User: How can a minibinder grip a site that mixes greasy side chains, which favor burial, with charged ones, which need water or a polar partner? My target is an ANTAR domain-containing protein from Nonomuraea, possibly just one domain of it.

Target: MTRLPAGSENLTMYCVLIVVDTPGRRVSGARLRAALTDSAAGNDRTEHIFMDVRDGLLALVLYLRAADLDVARLKAEQLCRRAMAVATPPDALWMIRSTTVL

Starting binder: MSLREEIEESFEEAVEIIEEGGDFDRAFTDSSGKKYTIREFFKSMGIDLNAEKLRRLYKKAEENGDMEKAFALVVFVRHLLEFKSIVSFRN

Predicted structure:
């Protein structure tokens, strides 16, 4: 089985912006922040988290280290989905509108 | 006030703070011990914190009717108001 190079010194800091559509709902900022903090503490190499919550919409600014842009995007979206699943009821409607690596 | 107007007002408020400079030219130390200004930190990631360029990006998004991008830019520029606490985040 072939593995990617394991050089940890090749990680780059990426700033990833995620916009989430939350129609008809204002997500609890406190609950979401707790969920993001718990999710980031795992092993995602997330350095910093910022969030802006409004009626029907929210955004995250995530600083995380990754081997490349595609990995950074995937990790950021995974973190977002996990946190949203924890911070919202099971029947809540939400979706990621956009993910932009700055 | 409409969502569009709220976004525009929030954007302009934050960009004025960037334009004033302030804390963005003050040195900070990252988790590896390297010293930056906030401007240098973002420039090392290919991000130029320049008010005129940010306004052009916002206007372009607005002209294209891309309110997702317009909102994303507002969130980005407003998070900079809290950035110094972010830079001190442990590794």
């Amino acid at each position: 089985m072939t593995r990617l190079p394991a050089g940890s010194e090749n990680l780059t800091m990426y700033c990833v912006l995620i916009v989430v559509d939350t129609p008809g709902r204002r997500v609890s900022g406190a609950r979401l922040r707790a969920a993001l903090t718990d999710s980031a503490a795992g092993n995602d190499r997330t350095e910093h988290i910022f969030m802006d919550v409004r009626d029907g919409l929210l955004a995250l600014v995530l600083y995380l280290r990754a081997a490349d842009l595609d990995v950074a995007r995937l990790k950021a979206e995974q973190l977002c989905r996990r946190a949203m699943a924890v911070a919202t009821p099971p029947d809540a409607l939400w979706m990621i509108r956009s993910t932009t690596v700055l | 006030m409409s969502l569009r107007e709220e976004i525009e007002e929030s954007f302009e408020e934050a960009v004025e703070i960037i334009e004033e400079g302030g804390d963005f030219d003050r040195a900070f130390t990252d988790s590896s011990g390297k010293k930056y200004t906030i401007r240098e930190f973002f420039k090392s990631m290919g991000i130029d914190l320049n008010a005129e360029k940010l306004r052009r990006l916002y206007k372009k998004a607005e002209e294209n009717g891309d309110m997702e991008k317009a909102f994303a830019l507002v969130v980005f520029v407003r998070h900079l108001l809290e950035f110094k606490s972010i830079v001190s985040f442990r590794n």

Advisor: It has to match both shape and polarity, and this starting binder has no reliably predicted pose. All structures and effects here come from a prediction model, and real binding may differ.

User: Each round alters the running best binder. What about isoleucine 47 to valine, valine 75 to aspartate and phenylalanine 89 to alanine?

Advisor: Predicted binding is weaker. With no dependable pose before or after, contacts cannot say why.

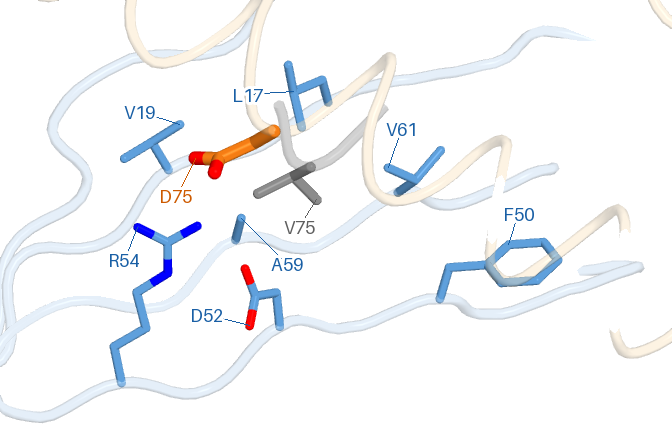
Valine 75 to aspartate near target Phe50 and Asp52, with the old side chain gray, the new one orange and target residues blue. Only one of the repeated predictions is pictured each time, with dashes for its possible hydrogen bonds; a bond that most other predictions lack is treated as absent in the text.

User: Phenylalanine 42 to leucine, phenylalanine 76 to histidine and isoleucine 86 to arginine?

Advisor: These are predicted to be deleterious. They reduce hydrophobic surface, but the pose remains too uncertain to blame that.

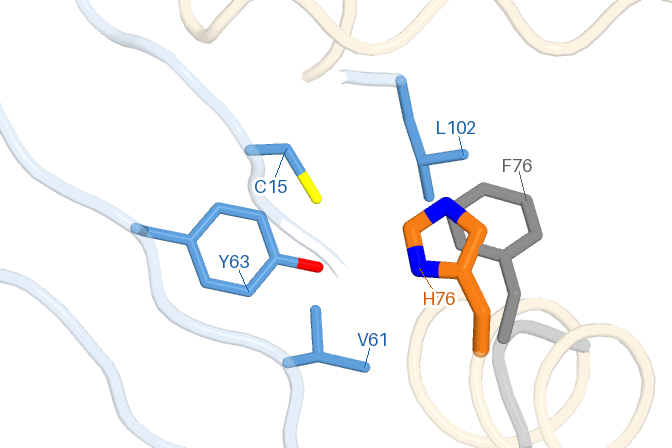
Phenylalanine 76 to histidine near target Cys15 and Leu102.

User: Glutamate 6 to tyrosine, leucine 73 to phenylalanine and valine 75 to glutamate?

Advisor: Predicted affinity decreases, again without a trustworthy pose.

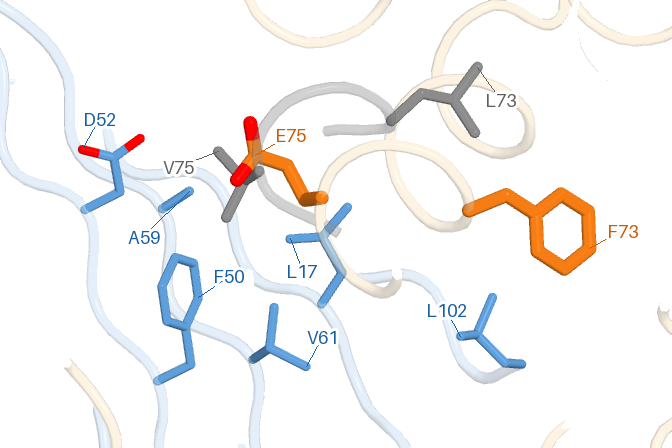
Valine 75 to glutamate and leucine 73 to phenylalanine near target Leu17 and Phe50.

User: Phenylalanine 71 to methionine, valine 74 to leucine and isoleucine 86 to aspartate?

Advisor: This variant is less likely to bind, by the model, and its placement stays unresolved.

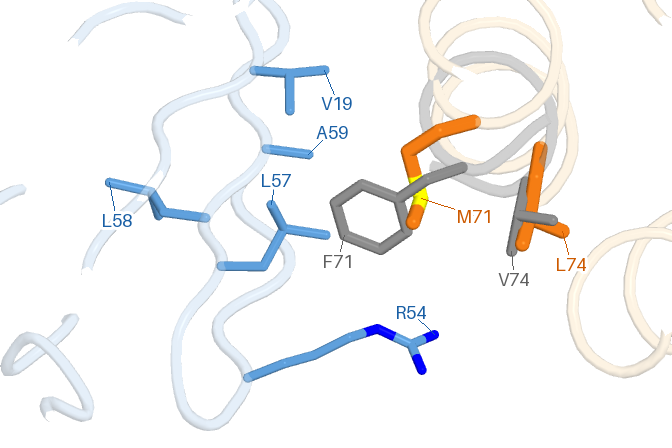
Phenylalanine 71 to methionine and valine 74 to leucine near target Val19 and Leu57.

User: Serine 31 to asparagine, phenylalanine 71 to methionine and valine 87 to isoleucine?

Advisor: The set is predicted to weaken binding. No clear interface emerges to explain it.

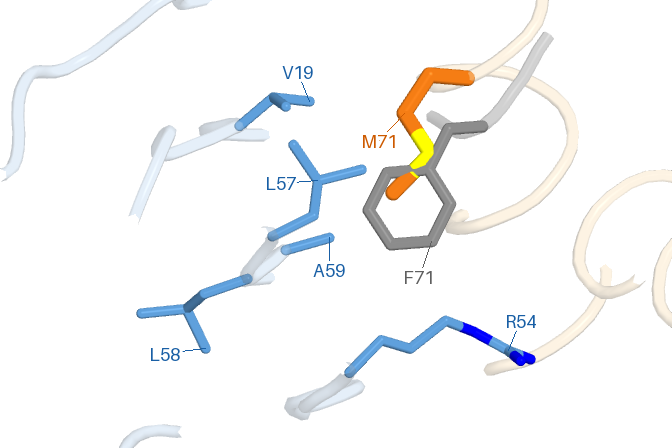
Phenylalanine 71 to methionine near target Val19 and Arg54.

User: Valine 75 to glutamate, glutamate 82 to tyrosine and phenylalanine 83 to leucine?

Advisor: Predicted binding is weaker, with the pose still unsettled. The starting binder remains the running best.

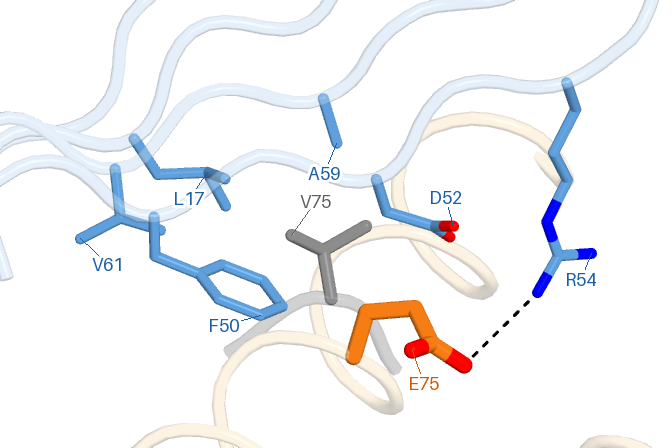
Valine 75 to glutamate near target Phe50 and Asp52.

User: Serine 31 to lysine, phenylalanine 71 to tyrosine and isoleucine 86 to leucine?

Advisor: Predicted affinity increases greatly, and all three carry forward. A pose appears, with the binder's helical Tyr71 against target Val19, Asp52, Arg54, Leu57, Leu58 and Ala59, hydrogen bonding to Asp52's side chain and backbone. A ring tipped with a hydroxyl plausibly suits this partly polar patch, though its effect is not isolated. The binder's Leu86 meets target Tyr63, while Lys31 makes no lasting contact.

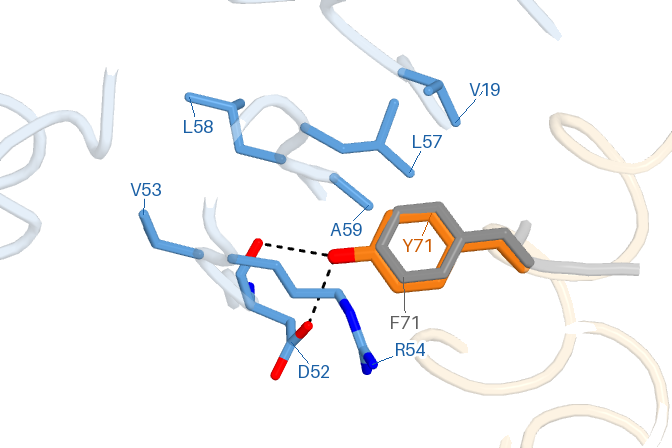
Phenylalanine 71 to tyrosine near target Val19, Asp52 and Leu57.

User: Aspartate 66 to asparagine, valine 75 to alanine and serine 85 to threonine?

Advisor: Predicted binding is much weaker. The binder's Val75 rests on target Phe50, Asp52 and Ala59, whereas alanine only grazes that area, probably leaving it underfilled. Binder position 85 loses a faint contact with target His48, and 66 stays unengaged.

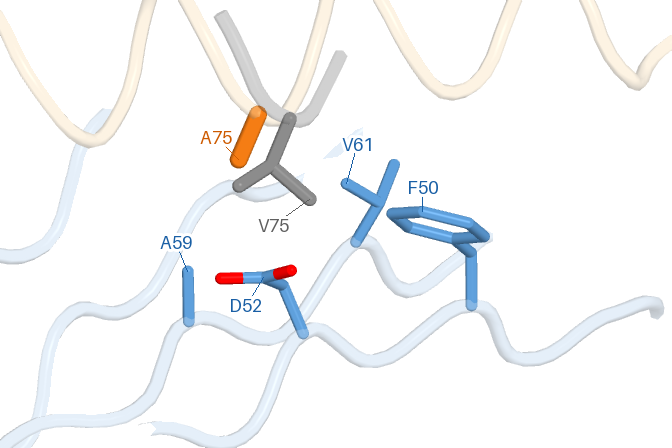
Valine 75 to alanine near target Phe50 and Ala59.

User: Serine 2 to threonine, phenylalanine 42 to histidine and glutamate 68 to tyrosine?

Advisor: These are predicted to be beneficial and join the running best. The binder's Tyr68 keeps glutamate's contacts with target Val19 and Arg97 and adds Leu57, a natural partner for a ring. Its His42 trades packing against target Tyr63 for a hydrogen bond. Either could help; Thr2 has no regular partner.

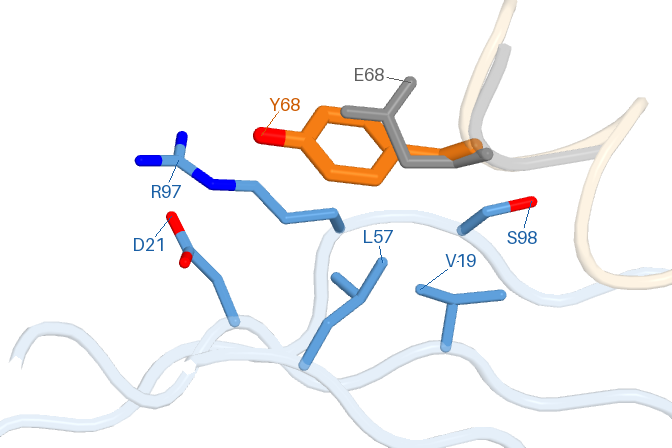
Glutamate 68 to tyrosine near target Val19, Leu57 and Arg97.

User: Isoleucine 47 to arginine, tyrosine 68 to phenylalanine and arginine 90 to glutamine?

Advisor: Predicted affinity decreases sharply. The binder's Phe68 keeps tyrosine's partners, Arg47 adds target Tyr14 and a hydrogen bond to Leu102's backbone, and Gln90 drops only marginal contacts. The cost may lie elsewhere, since binder His42 and Phe83 lose their respective hydrogen bond and packing with target Tyr63.

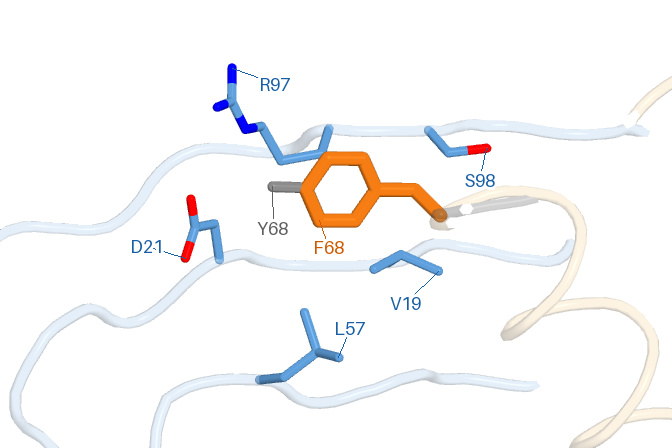
Tyrosine 68 to phenylalanine near target Val19, Asp21 and Arg97.

User: Glycine 21 to glutamate, aspartate 23 to valine and arginine 78 to lysine?

Advisor: They are predicted to strengthen binding and are kept. None of these positions consistently touches the target before or after, so contacts leave the gain unexplained.

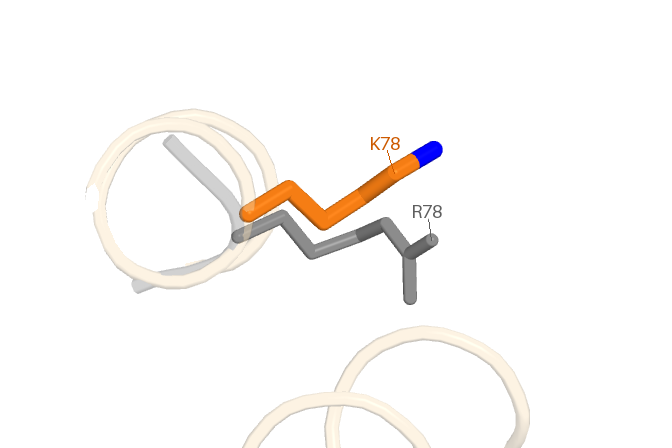
Arginine 78 to lysine, with no target residue close enough to draw.

User: Serine 10 to aspartate, phenylalanine 89 to isoleucine and arginine 90 to phenylalanine?

Advisor: The combination is predicted to be neutral and is not kept. The binder's previously unengaged tail now meets the target, Ile89 bonding through its backbone to target His48 and Ile49, and Phe90 lying against Arg33, Leu36, Ile49 and Met51. Binder Asp10 gains a salt bridge to target Arg54, but Glu6 loses one, and Lys78 approaches that same positive charge, perhaps offsetting the gains.

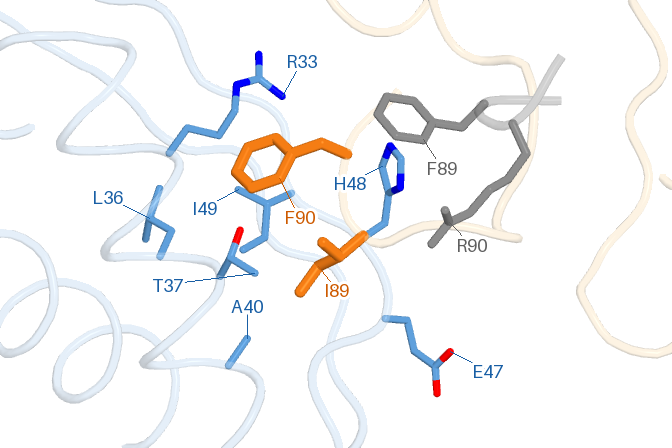
Arginine 90 to phenylalanine and phenylalanine 89 to isoleucine near target Leu36 and Ile49, with the old binder laid onto the new pose.

User: Phenylalanine 28 to isoleucine, valine 87 to lysine and arginine 90 to phenylalanine?

Advisor: This design is more likely to bind, by the model, and becomes the running best. Binder Phe90 fills the same largely greasy patch, while Ile28 and Lys87 stay unengaged. Binder Lys78 now forms a salt bridge with target Asp52, and Phe41 and Glu82 reach target Met13 and Phe50, respectively. Since the previous round also has Phe90, its context probably matters.

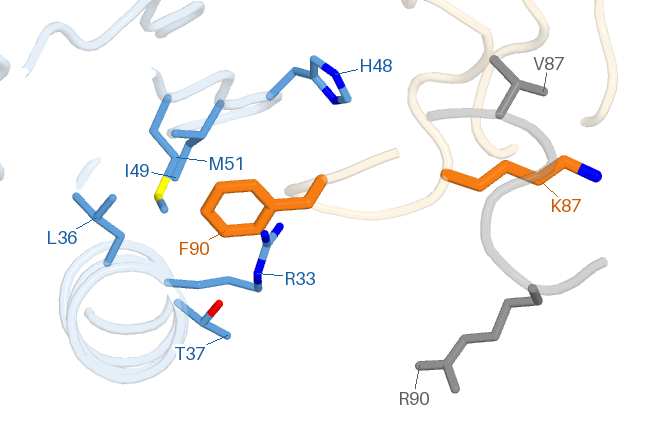
Arginine 90 to phenylalanine and valine 87 to lysine near target Leu36 and Met51, with the old binder laid onto the new pose.

User: Phenylalanine 41 to isoleucine, phenylalanine 83 to serine and serine 85 to leucine?

Advisor: These are predicted to be strongly deleterious. Binder position 41 lets go of target Met13 and Tyr63, and 83 of His48 and Tyr63. Leu85 covers the latter pair but gives up a backbone hydrogen bond to His48, and apparently cannot replace two rings.

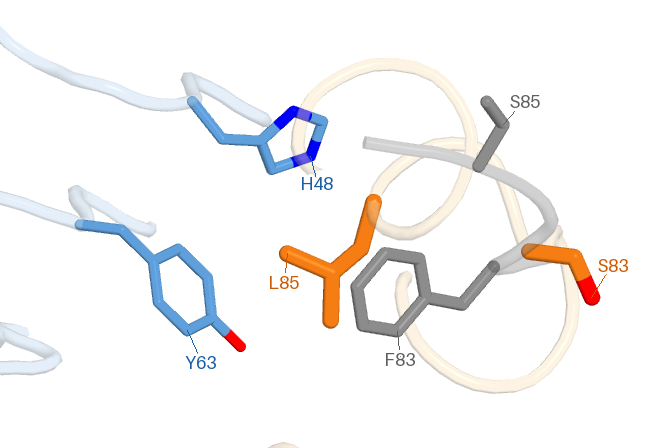
Serine 85 to leucine and phenylalanine 83 to serine near target His48 and Tyr63.

User: Lysine 31 to arginine, alanine 72 to serine and phenylalanine 90 to isoleucine?

Advisor: Predicted binding is about unchanged, so the running best stands. Binder Ile90 keeps phenylalanine's partners, suggesting that nonpolar bulk suffices there. Binder Ser72 still touches target Leu17, and Arg31 gains a hydrogen bond to target Glu47's backbone.

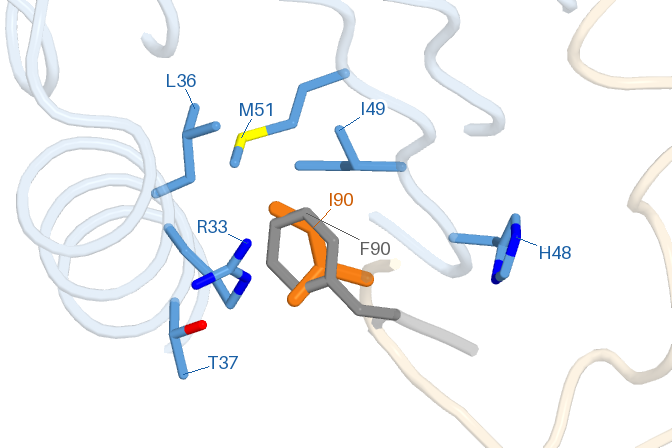
Phenylalanine 90 to isoleucine near target Leu36, Ile49 and Met51.

User: Methionine 45 to proline, histidine 79 to tyrosine and phenylalanine 89 to methionine?

Advisor: Predicted affinity falls steeply. Binder Pro45 abandons target Met13 and Tyr63, and may distort its own helix. Binder Tyr79 still packs but lacks histidine's hydrogen bond to target Tyr63. Met89 keeps its backbone bonds but loses target Thr37 and Ala41.

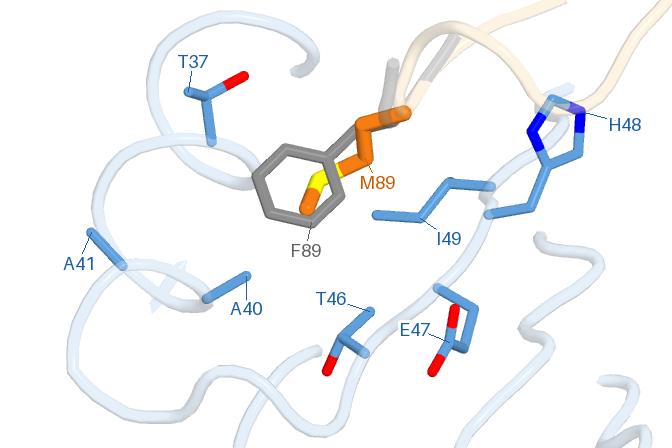
Phenylalanine 89 to methionine near target Thr37, Ala40 and Ala41.

User: Tyrosine 68 to asparagine, valine 75 to asparagine and serine 88 to histidine?

Advisor: Predicted binding is far weaker. Binder Asn68 loses target Leu57, and Asn75 puts a polar amide against target Phe50 and Ala59, probably a costly burial. Binder position 88 also loses its backbone hydrogen bond to target His48.

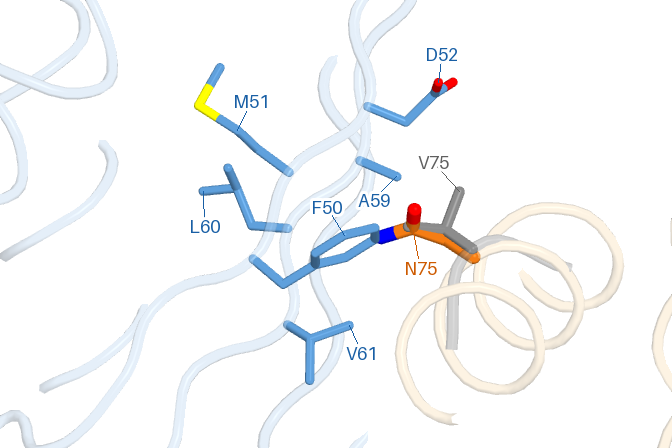
Valine 75 to asparagine near target Phe50 and Ala59.

User: Lysine 78 to aspartate, histidine 79 to phenylalanine and serine 88 to glutamine?

Advisor: They are predicted to weaken binding. Binder Asp78 forfeits the salt bridge to target Asp52, Phe79 packs but cannot hydrogen bond to target Tyr63, and Gln88 loses the backbone bond to target His48. Any of these may contribute.

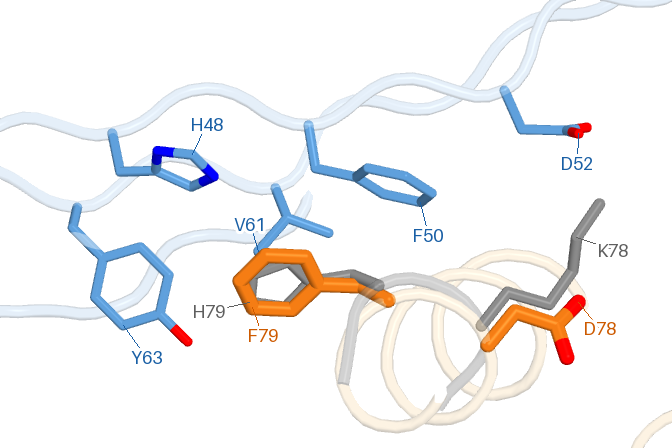
Histidine 79 to phenylalanine and lysine 78 to aspartate near target Asp52 and Tyr63.

User: Histidine 42 to tyrosine, valine 75 to alanine and serine 85 to histidine?

Advisor: This variant is less likely to bind, by the model. Binder Tyr42 preserves histidine's packing and hydrogen bond with target Tyr63. Likelier causes are Ala75, which again only brushes its patch, and His85, which loses the backbone bond to target His48.

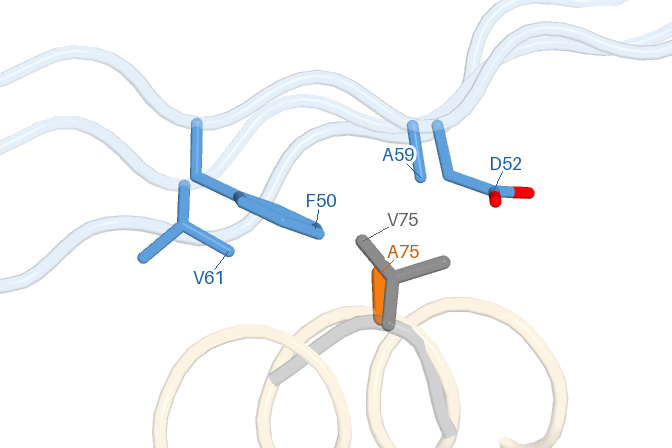
Valine 75 to alanine near target Phe50, Ala59 and Val61.

User: Which design comes out best, and what does this target want?

Advisor: The best combines rounds 7, 9, 11 and 13, with a confidently modelled interface and far stronger predicted binding than the start.

Final binder: MTLREEIEESFEEAVEIIEEEGVFDRAITDKSGKKYTIREFHKSMGIDLNAEKLRRLYKKAEENGDMYKAYALVVFVKHLLEFKSLKSFFN

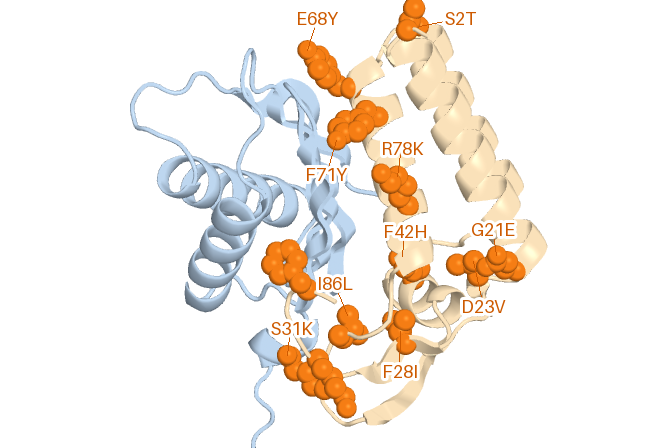
The final complex, with the target pale blue, the binder pale orange and side chains that differ from the start as orange spheres.

The predictions favor a binder helix laid across the target's sheet: Tyr68 against target Val19 and Leu57, Tyr71 bonding to Asp52, Val75 against Phe50, and a positive Lys78 beside Asp52. Around target Tyr63, they favor hydrophobic Phe41, Met45 and Phe83 on the binder, with hydrogen bonding side chains at 42 and 79. In the binder's tail, they favor serines at 85 and 88, whose backbones bond to target His48, and large nonpolar residues at 89 and 90.

Since substitutions always come in groups, these preferences are inferences. The predictions argue against small or polar residues at binder position 75, proline at 45, an acid at 78, and removing the rings at 41 and 83.